Client: The target is the plasmid stabilization system protein from Paracoccaceae: MPVRLTPRARQDLTGIWEHGAAEWGEARANAYLRALAHLFNLIAEFPEMSPLRSEFTPPVRLHPHGAHLVVHLEDTAGVLVLRVISNRQDLLAALDV

The starting binder is this nanobody, numbered sequentially along its chain: QVQLVESGGGSVQAGGSLRLSCAASGSRYIFNHWGWYRQAPGKQRELVAAINSNGITYYADFVKGRFTISRDNAKNTVYLQMNSLKPEDTAVYYCKAAYSKGLLSSDSESYWGQGTQVTVSS

In silico complex, binder last:
Amino acid sequence: MPVRLTPRARQDLTGIWEHGAAEWGEARANAYLRALAHLFNLIAEFPEMSPLRSEFTPPVRLHPHGAHLVVHLEDTAGVLVLRVISNRQDLLAALDV
Amino acid sequence: QVQLVESGGGSVQAGGSLRLSCAASGSRYIFNHWGWYRQAPGKQRELVAAINSNGITYYADFVKGRFTISRDNAKNTVYLQMNSLKPEDTAVYYCKAAYSKGLLSSDSESYWGQGTQVTVSS
């Protein structure tokens, strides 16, 4: 299945890279983003690997990676990544539900 | 024509072990994404484990610690080592293989095996 990212998810990734580059340097920040991209490809082939959370509307799937959660859903076009948010954030507030 | 053939299924007593294999033939590619699903009678098919060529793995919560997914790229084959088997693991196990050309590729090719039966007696 194809992988698509919302504009907000792309902004999330930019922020993750900027923070990581400042904290650990560009090489480690780049490696972290590459690992996320490989995870997105795996999710696209096996979206069931992420637990479904029906308390959200629409229901979304969450997958942990490092200090973050990948928030995604599936539609007829494939897998859509909605957000990549901090594990410490209030999930309901972060998703603006 | 691409074919995925599972093997290694069978009957075991609870607490036993089995090793499943799924070999691809006829592919122009070494597959870079592999998964095992299972389906018990009257239940929906469920993902058991997945692995990609970069070493990222996934295990369903109910099988963590008992099963290990691994791959052999030279043989274009995926394995599922199943230890400490329980009667609730009884199901037909299917492999899925996929090839994606690059990171965040919009297209991939995927294939399913025909399944292998695993039966765990109490």

Consultant: Every structure and binding outcome here comes from a model, and none is measured.

Client: What happens to the binder with arginine in place of Asn54 and alanine in place of Leu103?

Consultant: Computed binding goes down sharply. Asn54, in CDR2, hydrogen-bonds to the target's His38, while Leu103, in CDR3, rests against that histidine and neighboring Ala37. The mutant has no reliable modelled placement. Both edits may loosen the hold on this target helix, but their effects cannot be separated.

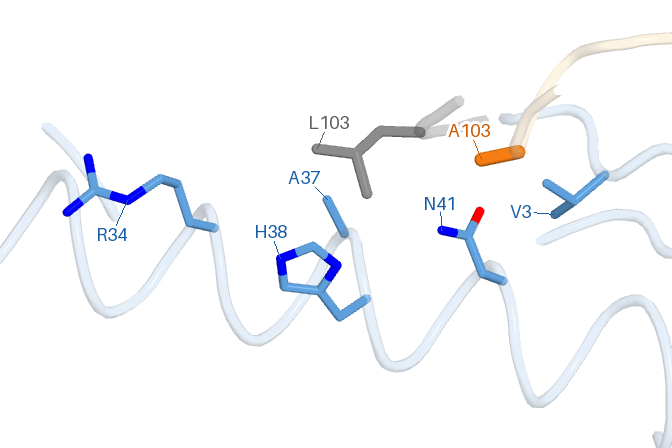
Alanine in place of Leu103 near target Ala37 and His38, with the old side chain gray, the new one orange and target residues blue. Dashes in these pictures mark polar contacts in a single prediction; only those that persist from model to model count as bonds in the text.

Client: What about alanine in place of Leu104 and threonine in place of Ser105?

Consultant: The modelled interaction gets weaker. Leu104 lies against the target's nonpolar Val3, Ala37 and Phe40. Alanine keeps the backbone hydrogen bond to target Asn41 but gives up that packing, and Thr105, like the serine, only grazes the target. Leaving the hydrophobic patch uncovered is a plausible cost.

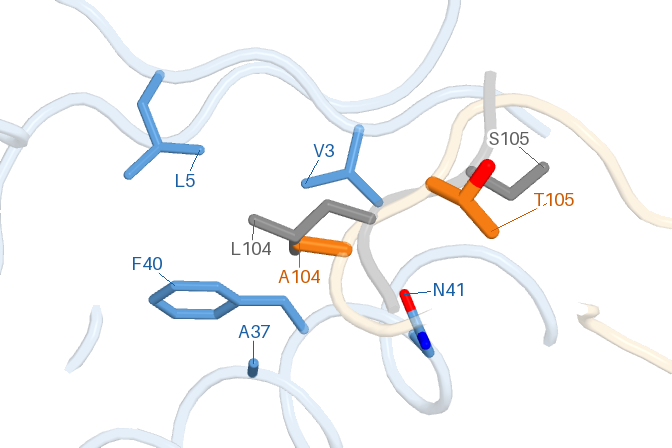
Alanine in place of Leu104 and threonine in place of Ser105, with target Val3, Ala37, Phe40 and Asn41.

Client: And arginine in place of Gly102, with isoleucine in place of Leu103?

Consultant: That pair is predicted to be damaging. Gly102's backbone hydrogen bond to target Asn41 disappears, and arginine merely brushes that residue. Ile103 still meets target Ala37 and His38 and adds Asn41, but the binder's Leu104 loses target Ala37. Glycine may allow a loop shape that arginine resists.

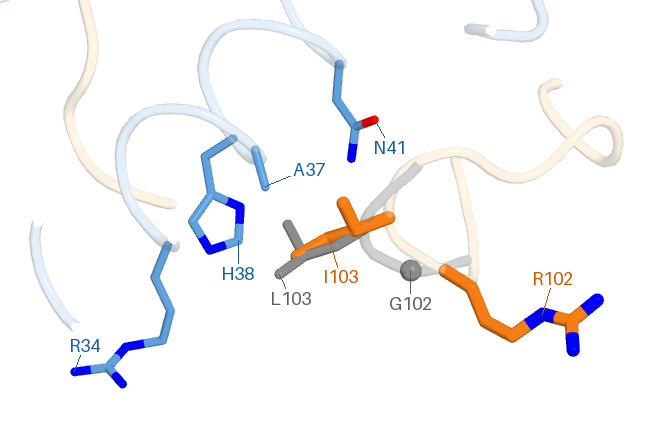
Arginine in place of Gly102 and isoleucine in place of Leu103, with target Ala37, His38 and Asn41.

Client: How does methionine in place of Ile51 fare alongside alanine in place of Leu104?

Consultant: This mutant is predicted to be tolerated, about level with the running best, and is not carried forward. Position 51 skims target Leu42 either way. Ala104 makes no lasting contact, and Gly102 loses its hydrogen bond. However, Leu103 trades target His38 for Val3 and Phe40, and the binder's Asn52 bonds to the His38 backbone. A neighboring leucine can apparently cover the patch, which may explain why alanine is acceptable here.

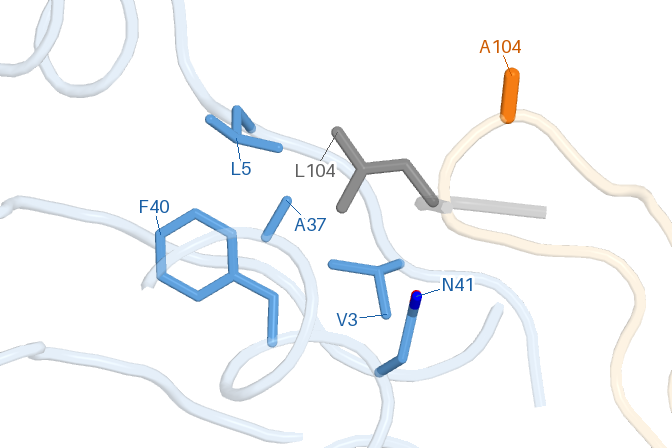
Alanine in place of Leu104, with target Val3, Ala37 and Phe40.

Client: Suppose the binder has phenylalanine in place of Trp34 and tyrosine in place of Leu103.

Consultant: The modelled interaction gets much weaker, and no dependable complex emerges. Tyrosine may be too bulky for leucine's spot against target Ala37 and His38. Trp34 hardly reaches target Phe46, so any harm from replacing it might come through the nanobody's own fold.

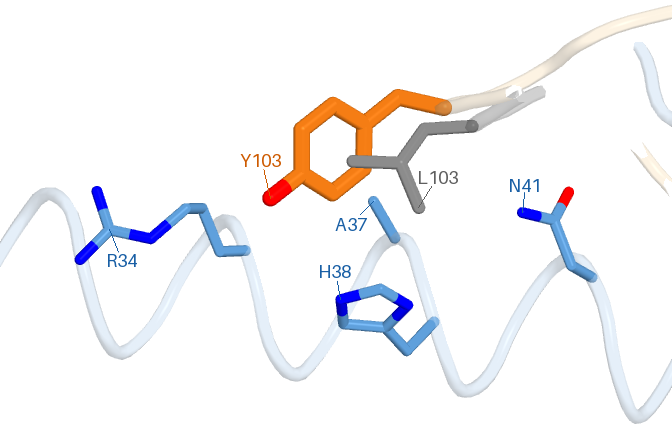
Tyrosine in place of Leu103, with target Arg34, Ala37 and His38.

Client: What comes of glutamine in place of Ile56 and serine in place of Gly102?

Consultant: Computed binding goes down. Ile56 nestles against the target's His38, Leu39 and Leu42, a largely hydrophobic surface that probably suits a polar amide poorly. Serine could also disturb the backbone bond from position 102 to target Asn41. The mutant's placement is too uncertain to confirm either idea.

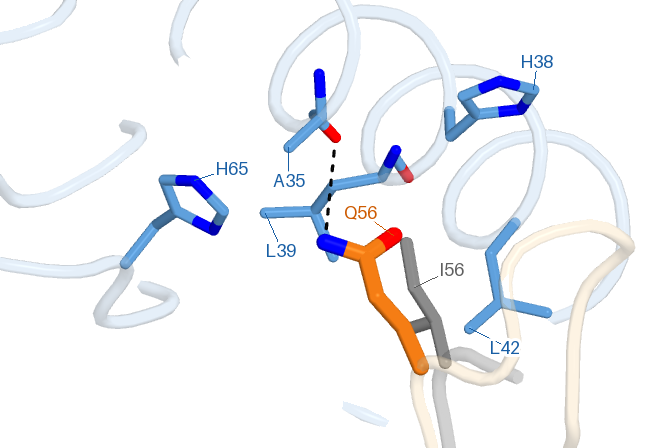
Glutamine in place of Ile56, with target His38, Leu39 and Leu42.

Client: And phenylalanine in place of Leu104, with valine in place of Ser108?

Consultant: Together they are predicted to be severely damaging, leaving no trustworthy bound structure. Ser108 hydrogen-bonds to the target's Met1 backbone and Glu45, which valine's side chain cannot do. A rigid ring at 104 may also fit poorly against target Val3, Ala37 and Phe40.

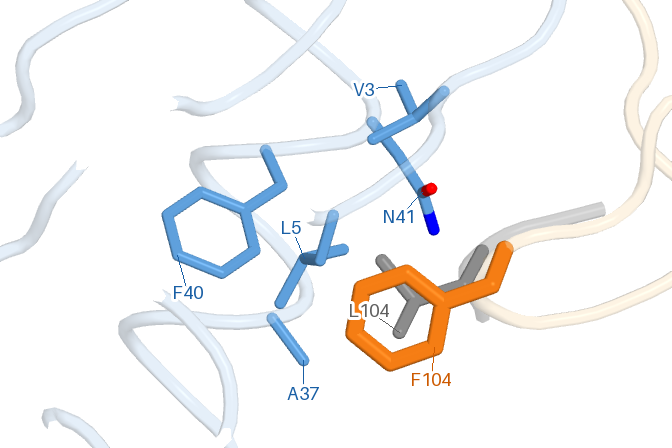
Phenylalanine in place of Leu104, with target Val3, Ala37 and Phe40.

Client: What about tyrosine in place of both Ile51 and Ser100?

Consultant: Computed binding goes up, and this mutant becomes the running best. Ser100 only grazes target Asn41, whereas Tyr100 lies against Asn41 and Glu45 and hydrogen-bonds to Glu45 and the target's Met1 backbone. The binder's His33 and Ser108 give up their Glu45 contacts. Tyr51 stays marginal beside target Leu42, so the ring and hydroxyl at 100 are the likelier cause, though neither edit is tested alone.

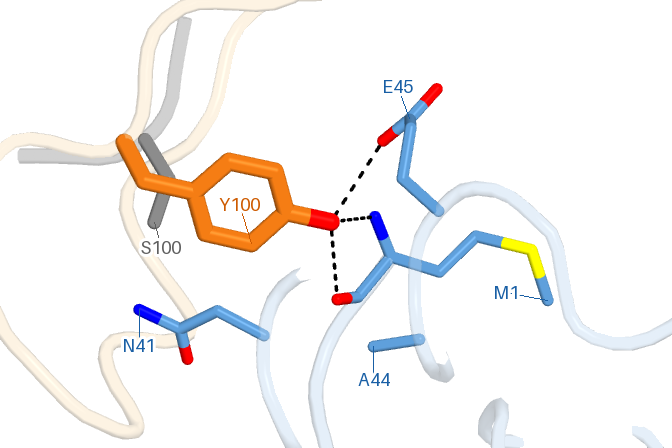
Tyrosine in place of Ser100, with target Met1, Asn41, Ala44 and Glu45.

Client: On that design, what about lysine in place of His33, phenylalanine in place of Leu104 and threonine in place of Ser108?

Consultant: The modelled interaction gets far weaker, and the new contacts cannot be assigned. The edits disturb His33's packing against target Asn41 and Leu42, the leucine at the hydrophobic patch, and the serine bonded to target Met1. Phenylalanine at 104 now features in two large losses, which is suggestive without isolating it.

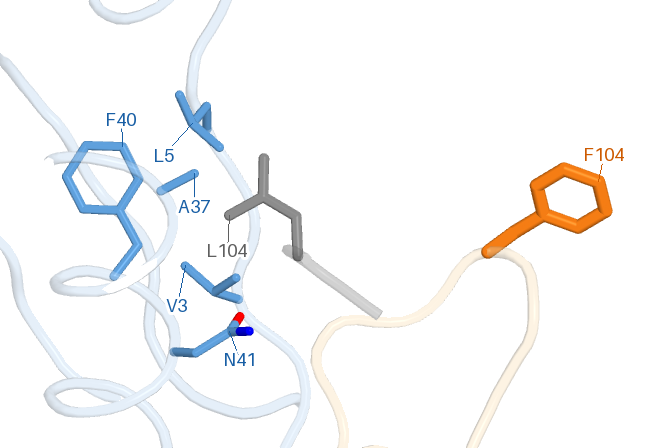
Phenylalanine in place of Leu104, with target Val3, Ala37, Phe40 and Asn41.

Client: How about asparagine in place of His33 and leucine in place of Ile56?

Consultant: This pair is predicted to be advantageous, and both edits join the running best. Asn33 keeps target Leu42 but lets go of Asn41, while Leu56 meets the same target His38, Leu39 and Leu42 as isoleucine. The shapes may fit better, but the contacts do not explain the gain.

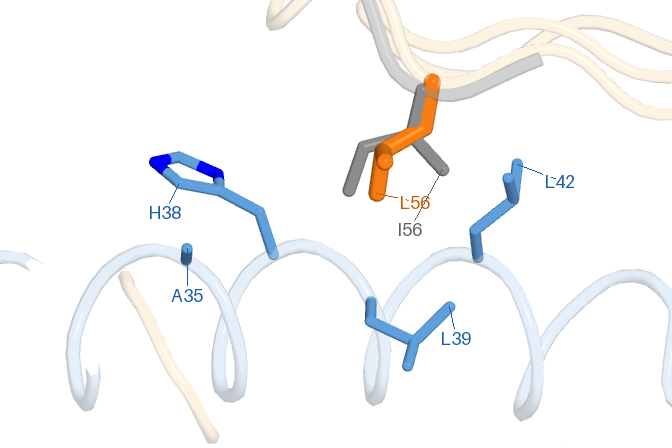
Leucine in place of Ile56, with target His38, Leu39 and Leu42.

Client: What follows from glutamine in place of Gly35, serine in place of Tyr100 and tyrosine in place of Leu104?

Consultant: Computed binding goes down steeply, with no settled docking. Serine is probably too short to span target Met1, Asn41 and Glu45 as Tyr100 does. The other edits add bulk, at 104 against target Ala37 and Phe40 and at 35 near target Phe46, so crowding may contribute.

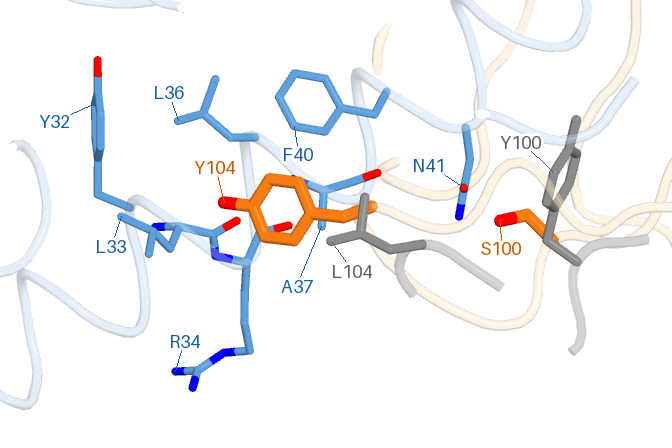
Tyrosine in place of Leu104 and serine in place of Tyr100, with target Ala37, Phe40 and Asn41.

Client: And threonine in place of Gly35, with phenylalanine in place of Tyr58?

Consultant: The mutant is predicted to be highly damaging, and its position on the target is unresolved. Tyr58 leans on target Met49, and phenylalanine retains the ring while dropping the hydroxyl. Gly35 just reaches target Phe46 and may have no room for a side chain. Either edit could be responsible.

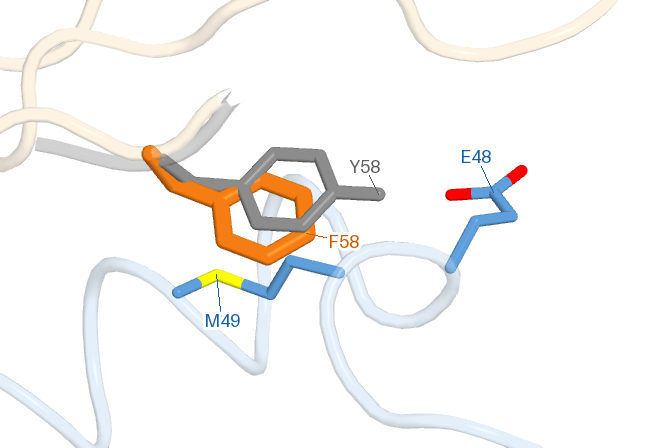
Phenylalanine in place of Tyr58, with target Glu48 and Met49.

Client: What about glycine in place of Asn52, glutamate in place of Asp107 and tyrosine in place of Glu109?

Consultant: The modelled interaction gets stronger, so all three enter the running best. Gly52 gives up asparagine's faint contact with target His38 and still skims Leu42, Glu107 newly brushes target Pro2, and position 109 remains without a stable contact. Elsewhere, the binder's Ser53 takes over from Asn54 in hydrogen-bonding to His38, and Tyr100 gains packing against target Met1 and Pro2. The benefit may be indirect, through resettled loops.

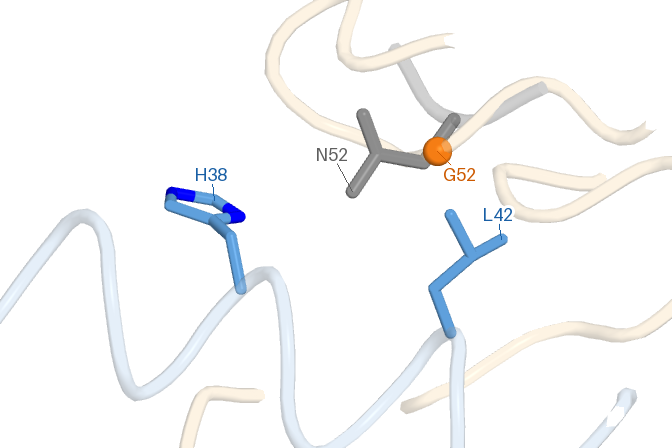
Glycine in place of Asn52, with target His38 and Leu42.

Client: Suppose there is histidine in place of both Ala50 and Tyr58, and leucine in place of Tyr100.

Consultant: Computed binding goes down a long way, and the binder shifts on the target. His50 adds target Met49 to its Phe46 contact, and His58 keeps Met49 and bonds to its backbone. Leu100 touches target Leu42 and Glu45 but lacks tyrosine's hydrogen bonds and its reach to Met1 and Pro2. Ser53 also loses target His38, and Leu47 loses target Phe46. New local contacts apparently cannot repay the wider disruption.

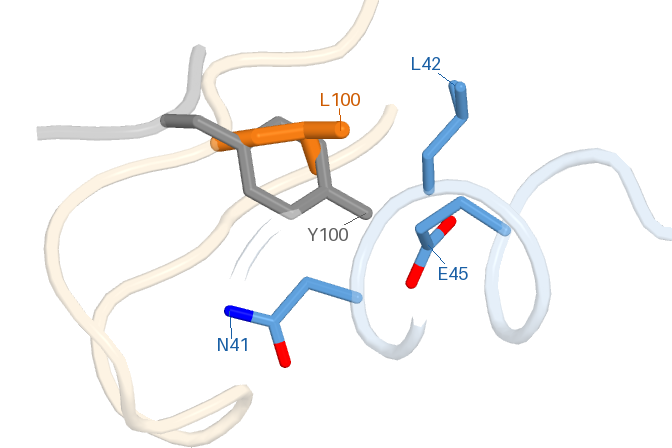
Leucine in place of Tyr100, with target Asn41, Leu42 and Glu45.

Client: How does tyrosine in place of Trp34 fare with glutamine in place of Leu56?

Consultant: The modelled interaction gets weaker. Leu56 sits against target Leu39 and Leu42, which glutamine scarcely touches, again suggesting a preference for a nonpolar side chain. Position 34 remains peripheral. Tyr100 loses its packing against target Met1 and Pro2, although Leu104 regains a backbone bond to target Asn41.

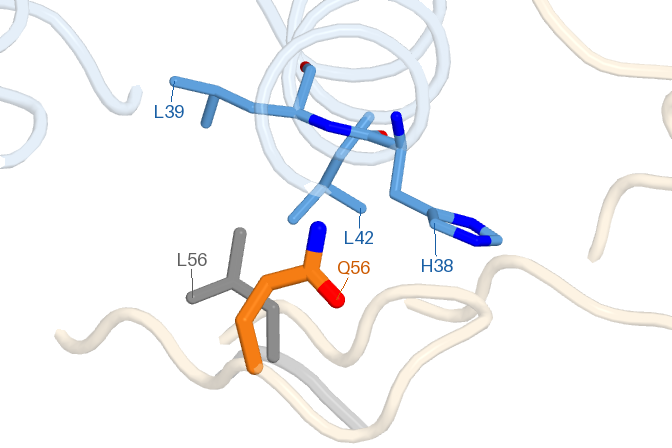
Glutamine in place of Leu56, with target His38, Leu39 and Leu42.

Client: And threonine in place of Gly35, with aspartate in place of Ser108?

Consultant: These edits are predicted to be very damaging, with no credible bound arrangement. Ser108 hydrogen-bonds to the target's Met1 backbone, and aspartate swaps its hydroxyl for a negative charge that target Glu45 might repel. Threonine at 35, near target Phe46, also appears in an earlier large loss, so the cause stays open.

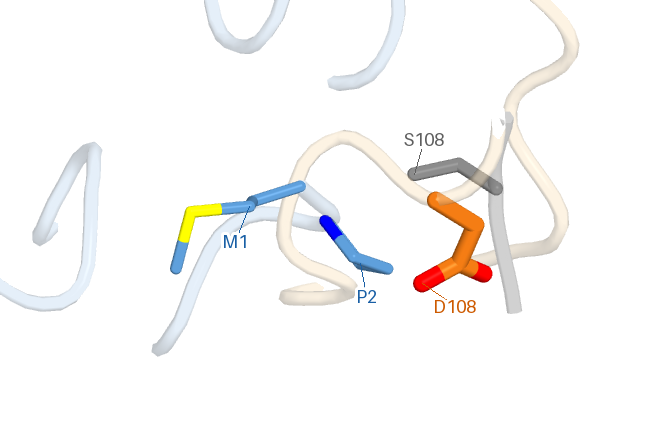
Aspartate in place of Ser108, with target Met1 and Pro2.

Client: Which design is best overall?

Consultant: The running best, whose modelled interface is confident and whose computed binding is far above the start. It carries Asn33, Tyr51, Gly52, Leu56, Tyr100, Glu107 and Tyr109: QVQLVESGGGSVQAGGSLRLSCAASGSRYIFNNWGWYRQAPGKQRELVAAYGSNGLTYYADFVKGRFTISRDNAKNTVYLQMNSLKPEDTAVYYCKAAYYKGLLSSESYSYWGQGTQVTVSS

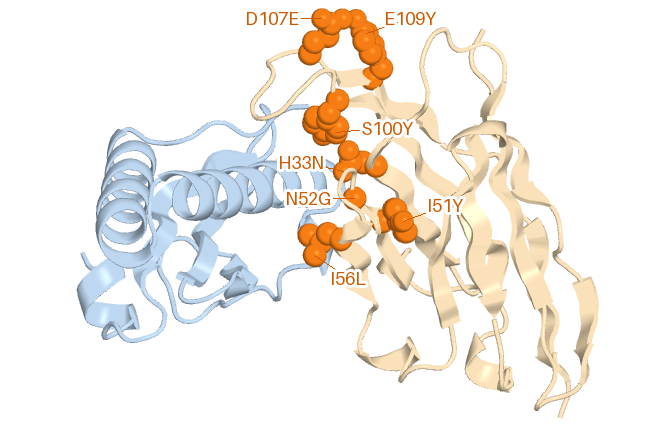
The whole final complex, with the target pale blue, the binder pale orange and side chains that differ from the start as orange spheres.

Client: What does this target want from a binder?

Consultant: The predictions favor aliphatic side chains along the target's helix: the binder's Leu56 against Leu39 and Leu42, its Leu103 against Arg34, Ala37 and His38, and its Leu104 against Phe40. They also favor tyrosine at binder position 100, whose ring and hydroxyl link target Asn41, Ala44 and Glu45 to Met1 and Pro2.

Polar partners surround that packing. The binder's Lys96 forms a salt bridge with target Glu45, and its Ser53, Ser108 and Ser110 hydrogen-bond to target His38, Met1 and Glu45 respectively, while the Gly102 backbone holds target Asn41. The binder's Tyr37, Leu47, Ala50 and Tyr58 cover target Phe46, Glu48 and Met49, though Tyr37, Leu47, Lys96 and Ser110 are never varied.

The predictions disfavor aromatic rings at binder positions 103 and 104, glutamine at 56, and replacing Gly35, Tyr100, Gly102 or Ser108. Because every mutant combines edits, these are recurring patterns rather than isolated effects.